Side-chain substitutions in an antibody Fv against ribosomal protein bS6

The target was small ribosomal subunit protein bS6 from an unclassified Candidatus Cloacimonadota bacterium: MIKDYELMIMYTPKLKPEEADLANEAALNQLKEAGAEIIKTDPWGKRMLAYPIDKLQEAYYYVNYLKLDSLAVKDIQASFNINEKMIRHMFVALDSK

The starting design was this antibody Fv: VH: QVQLQESGPGLVKPSETLSLTCTVSGSSSSSKSVHWVRQPPGKGLEGLGVIYQAGDKDYNSALMSRVTISKDNSKSQVSLKMSSLTAADTAVYYCARVEGIFQTAVWGQGTTVTVSS VL: DIQMTQSPSSLSASLGDRVTISCSASQGISYLLNWYQQKPDGTVKLLIYYASKLQSGVPSRFSGSGSGTDYTLTISSLQPEDIATYYCQQYYGPPYTFGGGTKLEIK

Here is the predicted structure of the unmutated complex.
Amino acid sequence: MIKDYELMIMYTPKLKPEEADLANEAALNQLKEAGAEIIKTDPWGKRMLAYPIDKLQEAYYYVNYLKLDSLAVKDIQASFNINEKMIRHMFVALDSK
Amino acid sequence: QVQLQESGPGLVKPSETLSLTCTVSGSSSSSKSVHWVRQPPGKGLEGLGVIYQAGDKDYNSALMSRVTISKDNSKSQVSLKMSSLTAADTAVYYCARVEGIFQTAVWGQGTTVTVSS
Amino acid sequence: DIQMTQSPSSLSASLGDRVTISCSASQGISYLLNWYQQKPDGTVKLLIYYASKLQSGVPSRFSGSGSGTDYTLTISSLQPEDIATYYCQQYYGPPYTFGGGTKLEIK
């Protein structure tokens, strides 16, 4: 049940760029504690949203590539949903058979 | 029921290398991290480092030049090595297994290490 | 490194008292905080994880609360077996630092 995931996380634009980097590093540490193997992280920088989220018009985007037991995803999402620095997150299982 | 047991020498001389082993029983899951923590006499708890499920490691920045953590999944063991010991390294050494995003933890009993000539 | 400031450093209270122990982080840690009990014999046990979640087997008189940088452990009615030193630990990021501890004694 180990799968390859693309995990996109959007952080509040209220952070400074270095604070957004640290927030994503903290997310990666939490993922490692949940059993993830981190493959790479692709920072996209601060980008405009297609529509506002909570009256915000931009966010810091990070795309993280990882291997993780699919059974761990639900608890990780629950933790990320109450993280005050994260606007959104999305797991996408990659085509690996 | 997960249980942890630290083992190693009780007395070590200055300048030598400490070698401790944490044996994890009651679960064969490799989805957990193991932390090492110490407590000098009369002082608080100090984290030494962690080895994660996937094998990544993070160390206390003040000690990272002297500390090495490794694991042997086939024996369910995690090892701590600390070089260049001084009297300041006298402490009770604990291992703790941490599970999941919420970091629920189970601690070993601790093993006392005395660094003395 | 994230500094964890724990107060008070020691506390003496009567049986049945409500006891509150505080832990303050140098930055927001998003509820990623554990509370531990260390008995006089050195045994360490998890009481509270994720700031407020009660570990299995821990009496309900223990509770945790807080957010951001400020977190609290509460014992609603102090019992004799609660003589211990209490520690908070953040697990927001390595190094996973501890508070300085609170030694609790009963009058």

The site centered on the target helix carrying A26, N29, Q30, K32 and E33, and extended to E37 in a strand, a second helix bearing D75, I76, S79 and I82, and a loop containing E84 and K85. The heavy chain (HC) surrounded target K32 and E33 and reached across to D75, while the light chain (LC) covered A26 to Q30 and S79 to K85. Binder residues carry an HC or LC label and are numbered sequentially along each chain, not by an antibody scheme.

All structures and binding effects described here, however plausible, were computed and not measured. Each variant was made from the working design, the best so far, and compared with it.

1. HC Y52W ranked far worse than the starting design. The tyrosine, in CDR-H2, had packed against target K32 and E33, and with tryptophan the complex could not be modelled with confidence. The larger indole may have fitted poorly against the helix, though without a reliable structure that remained a guess. The tyrosine stayed.

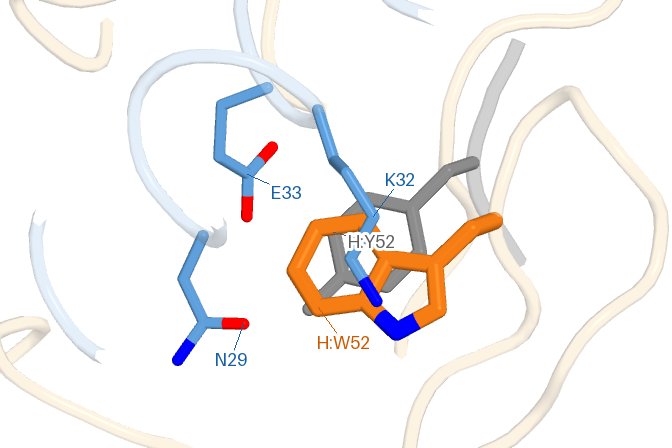
HC Y52W is shown beside target N29, K32 and E33, with the old side chain in gray, the new one in orange and the target residues in blue. Each close-up shows one of several predicted models, with close polar atoms joined by dashes; a bond that most other predictions lack is treated as absent in the text.

2. With LC Y91R, predicted binding was stronger. The tyrosine in CDR-L3 had made no consistent contact with the target, whereas arginine formed a salt bridge with target E33. A long, positively charged side chain suits an acidic partner, and this pairing probably explained the gain. Nearby, HC S33 lost its hydrogen bond to E33, and HC F102 left target D75 and replaced HC I101 against target Q30. This variant became the working design.

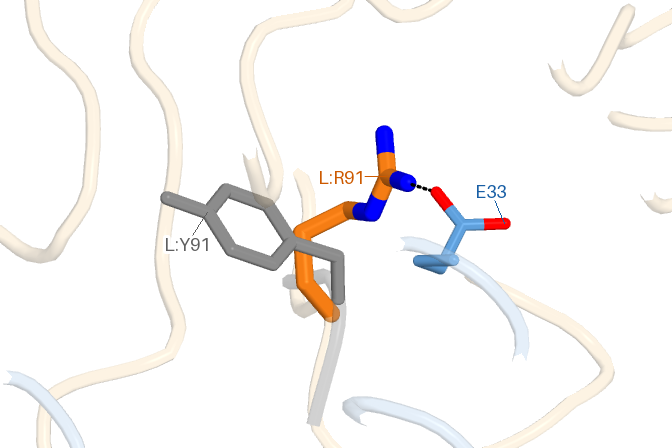
LC Y91R is shown with target E33.

3. HC A54V ranked worse and was dropped. Both alanine and valine at this CDR-H2 position packed against target E37, so the contacts did not explain the decline. Possibly a branched, nonpolar side chain was less welcome than a methyl group beside that carboxylate.

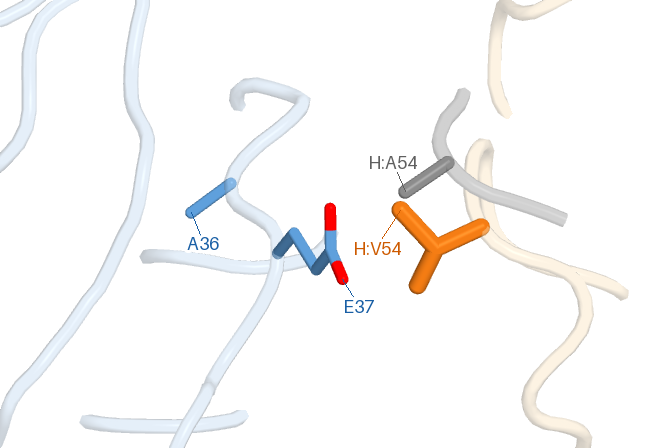
HC A54V is shown with target A36 and E37.

4. Predicted binding was far weaker for HC Y52G. Glycine removed the ring that had lain against target K32 and E33, and no reliable binding arrangement emerged. An aromatic ring can cover the aliphatic stems of lysine and glutamate, and the interface seemed to depend on that cover. The substitution was not kept.

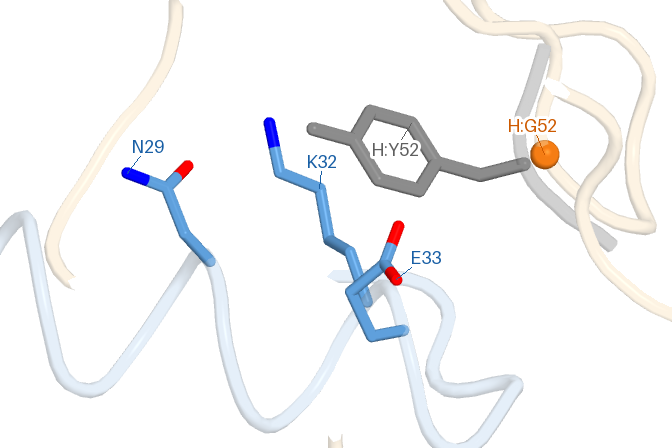
HC Y52G is shown with target N29, K32 and E33, the variant laid onto the earlier design's pose.

5. HC G100L weakened predicted binding. In the working design this CDR-H3 glycine only grazed target E33, and the leucine merely brushed target D75. HC S33 recovered its hydrogen bond to E33, but HC D56 came away from target K32. The added bulk found little to pack against and may have disturbed the loop, so glycine was retained.

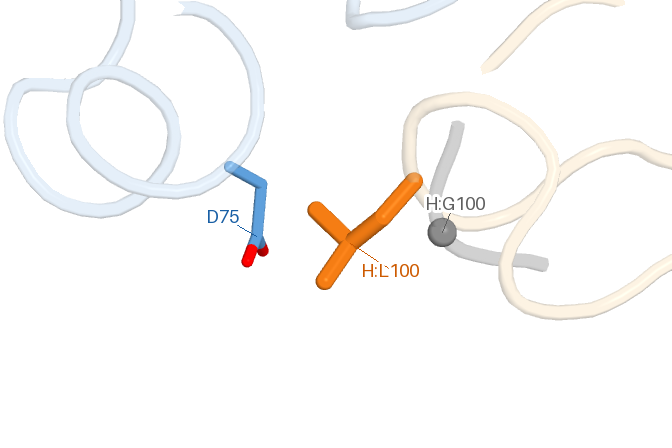
HC G100L is shown with target D75.

6. HC S33K ranked far worse. The CDR-H1 serine had been in light contact with target K32 and E33, and the lysine variant gave no trustworthy model of the complex. Although lysine could in principle pair with E33, it may have been too long for the space, or repelled by target K32 and LC R91. The working design was unchanged.

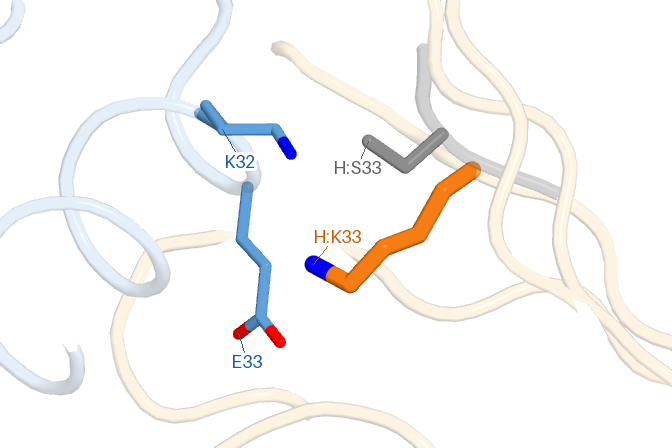
HC S33K is shown with target K32 and E33.

7. LC Y50S left predicted binding about the same. The CDR-L2 tyrosine had hydrogen-bonded to target S79, including its backbone, and packed against S79 and I82, while serine made no lasting contact. That these losses cost so little suggested they contributed less than their appearance implied. With no gain, the variant was set aside.

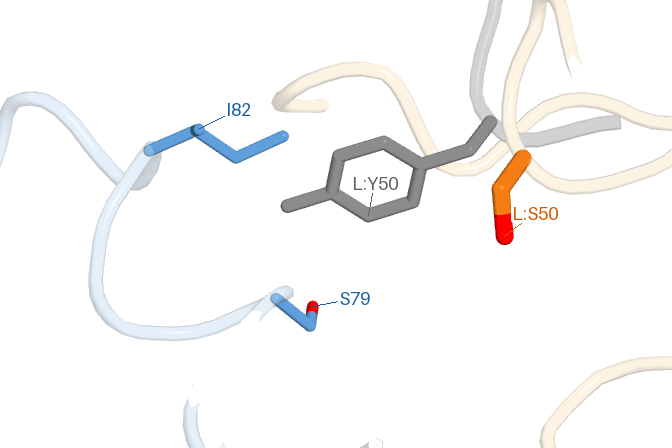
LC Y50S is shown with target S79 and I82.

8. The ranking hardly moved with LC L32I. Leucine in CDR-L1 had packed against target Q30, which isoleucine touched only lightly, and the backbone of LC G28 gained a hydrogen bond to target K85. The two changes may have offset each other, or the position may accept either isomer. Leucine remained.

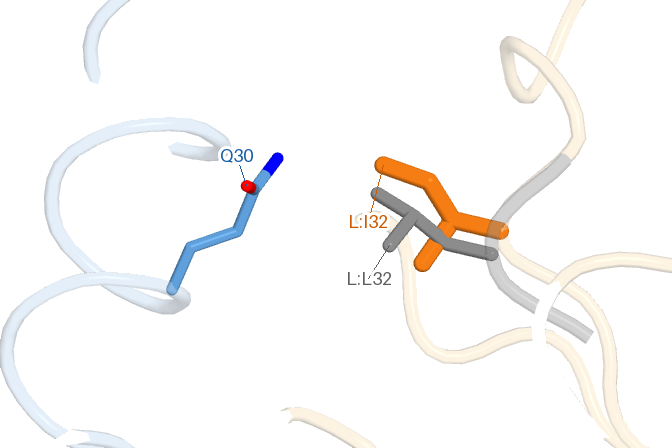
LC L32I is shown with target Q30.

9. HC Y52W, now in the presence of LC R91, ranked worse. This time the complex could be modelled, and tryptophan packed against target K32 and E33 as tyrosine had, but HC D56 lost its contact with K32. Taken with the glycine variant, this suggested that tyrosine was close to the size the position could best use. It was kept again.

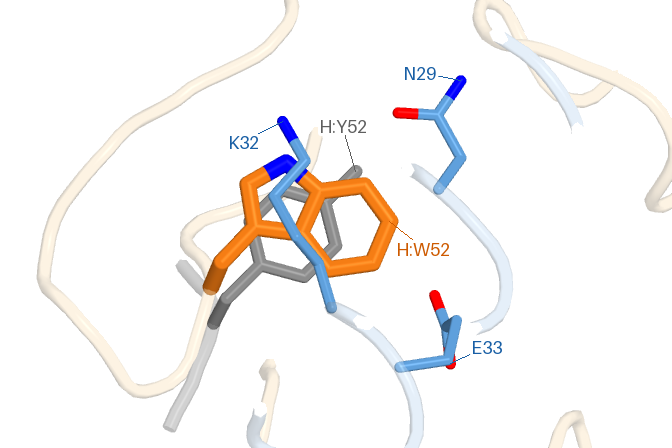
HC Y52W is shown in the LC R91 background with target N29, K32 and E33.

10. HC D56N ranked about level with the working design. The CDR-H2 aspartate had packed against target K32, and the neutral asparagine made only slight contact. Elsewhere, HC S33 and HC V98 engaged target E33, HC I101 replaced HC F102 against target Q30, and LC Y50 packed less on target S79. The negative charge appeared dispensable, and the substitution was not adopted.

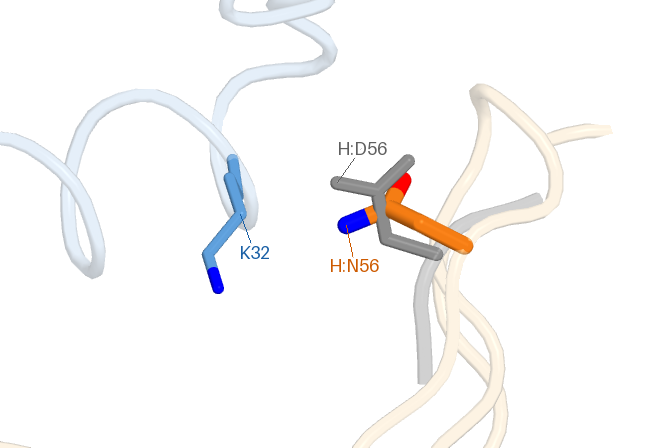
HC D56N is shown with target K32.

11. Predicted binding grew stronger with LC P94V. Proline in CDR-L3 had packed against target N29, yet valine scarcely reached it. The new contacts lay around target E33, which gained a hydrogen bond from HC S33, packing from HC V98 and a backbone-to-backbone hydrogen bond with HC G100, while HC F102 left target Q30. The benefit was therefore probably indirect: removing proline's backbone constraint may have let the Fv settle more closely around E33. The working design now carried LC Y91R/P94V.

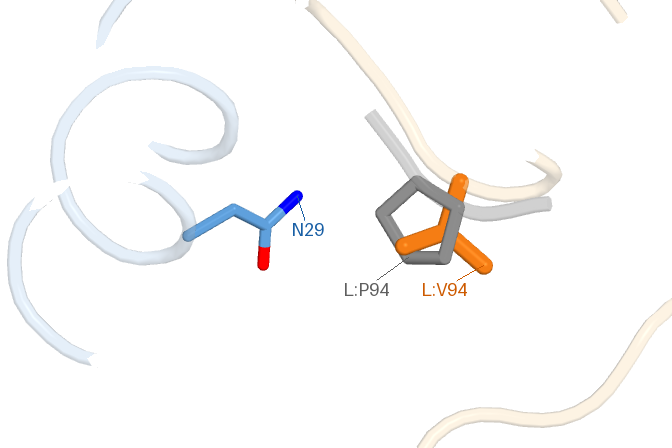
LC P94V is shown with target N29.

12. HC G100I ranked worse. Glycine's backbone hydrogen bond to target E33 gave way to a glancing contact, and HC S33, HC H35 and HC V98 all lost their interactions with E33. New packing of HC F102 on target A34 and A72, and of LC Y92 on target L22, did not compensate. As with leucine, a bulky side chain seemed ill suited to this point in the loop, and it was rejected.

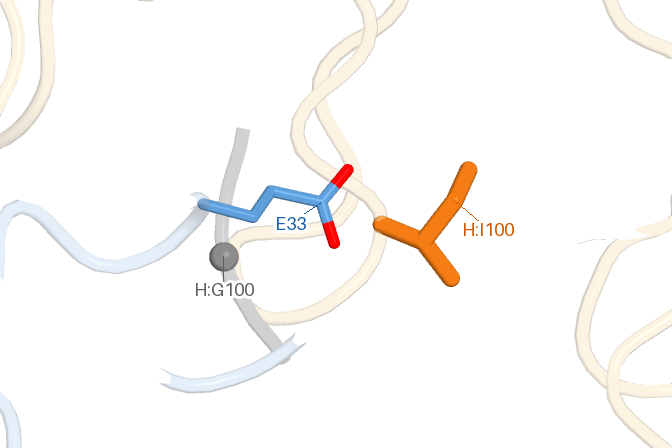
HC G100I is shown with target E33, the old binder laid onto the new pose.

13. For HC G100E, predicted binding was far weaker. Glutamate lost glycine's backbone hydrogen bond to target E33 and found no steady partner. The Fv shifted on the target, HC V98 and HC Q103 left E33, and HC I101 left target S79. Since every replacement tried here fared worse, having a side chain at all was the likely problem, perhaps compounded by a negative charge near target E33 and D75. Glycine stayed.

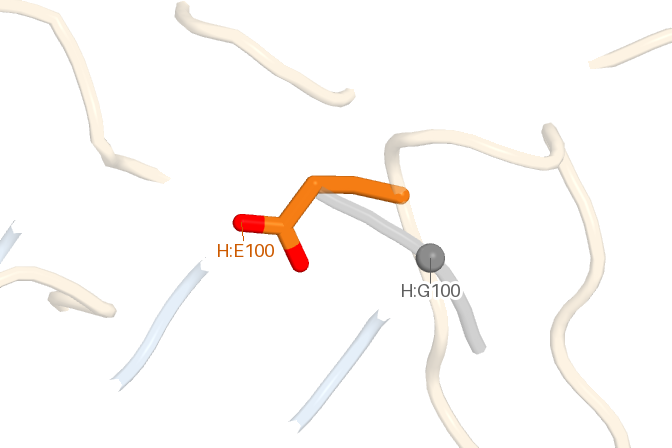
HC G100E is shown with the old binder laid onto the new pose and no target residue close enough to be drawn.

14. HC D56E made no appreciable difference to the ranking. The longer glutamate kept aspartate's packing against target K32 and added a salt bridge to it. HC D58 had paired with that lysine in the starting design, so another acidic partner may have had little to add. Together with the asparagine variant, this suggested a tolerant position, and aspartate was left in place.

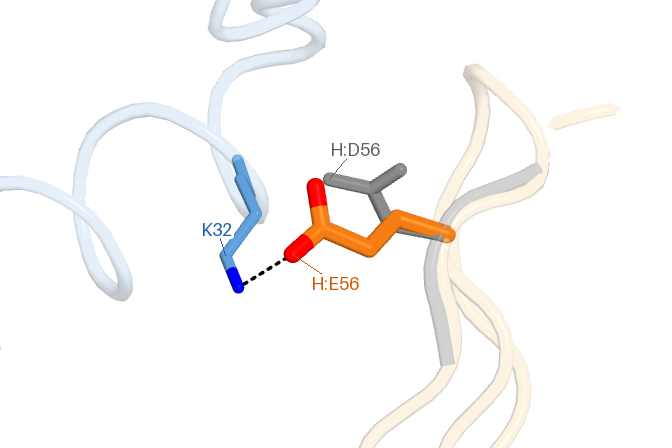
HC D56E is shown with target K32.

15. LC G93L ranked better. The CDR-L3 glycine had made only a faint contact with target N29, whereas leucine packed against L22, E25 and A26 on the same target helix. HC I101 lost its packing on target S79. Leucine probably helped by covering a nonpolar patch formed by L22, A26 and the stem of E25, so this glycine, unlike HC G100, appeared to have usable space beside it. The substitution was carried forward.

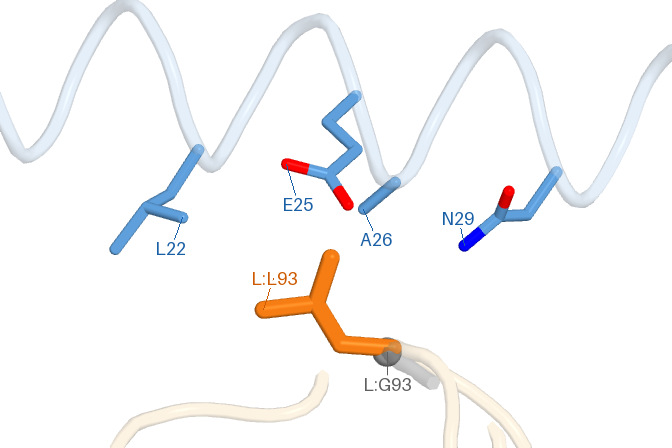
LC G93L is shown with target L22, E25, A26 and N29.

The best design overall carried LC Y91R/G93L/P94V, all in CDR-L3, with the HC unchanged. It ranked far better than the start, and its interface was predicted with confidence.

Its sequence was: VH: QVQLQESGPGLVKPSETLSLTCTVSGSSSSSKSVHWVRQPPGKGLEGLGVIYQAGDKDYNSALMSRVTISKDNSKSQVSLKMSSLTAADTAVYYCARVEGIFQTAVWGQGTTVTVSS VL: DIQMTQSPSSLSASLGDRVTISCSASQGISYLLNWYQQKPDGTVKLLIYYASKLQSGVPSRFSGSGSGTDYTLTISSLQPEDIATYYCQQRYLVPYTFGGGTKLEIK

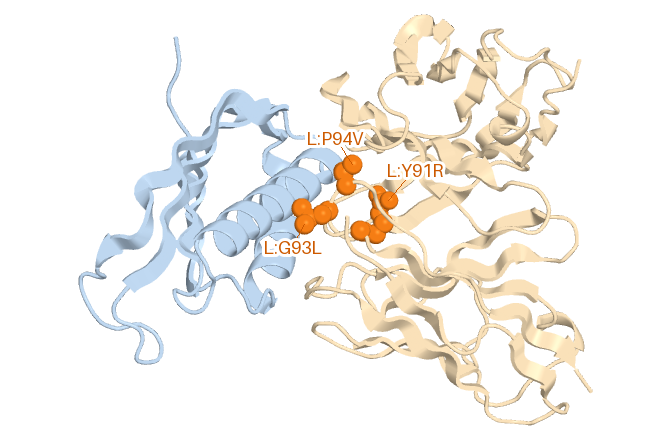
The whole final complex is shown with the target in pale blue, the binder in pale orange and the side chains that differ from the start as orange spheres.

The predictions favored a binder built around target E33, with arginine at LC 91 for a salt bridge, HC S33 and HC H35 for hydrogen bonds, and glycine at HC 100 for a close backbone approach. They favored tyrosine at HC 52 over target K32 and E33, a small residue at HC 54 beside target E37, leucine at LC 93 against target L22, E25 and A26, and valine over proline at LC 94. HC D58 paired with target K32 and HC I101 packed between the two helices, though neither was varied. LC 32, LC 50 and HC 56 tolerated the substitutions tried without benefit. The changes to avoid, by these predictions, were bulk or negative charge at HC 100, lysine at HC 33, valine at HC 54, and either tryptophan or glycine at HC 52.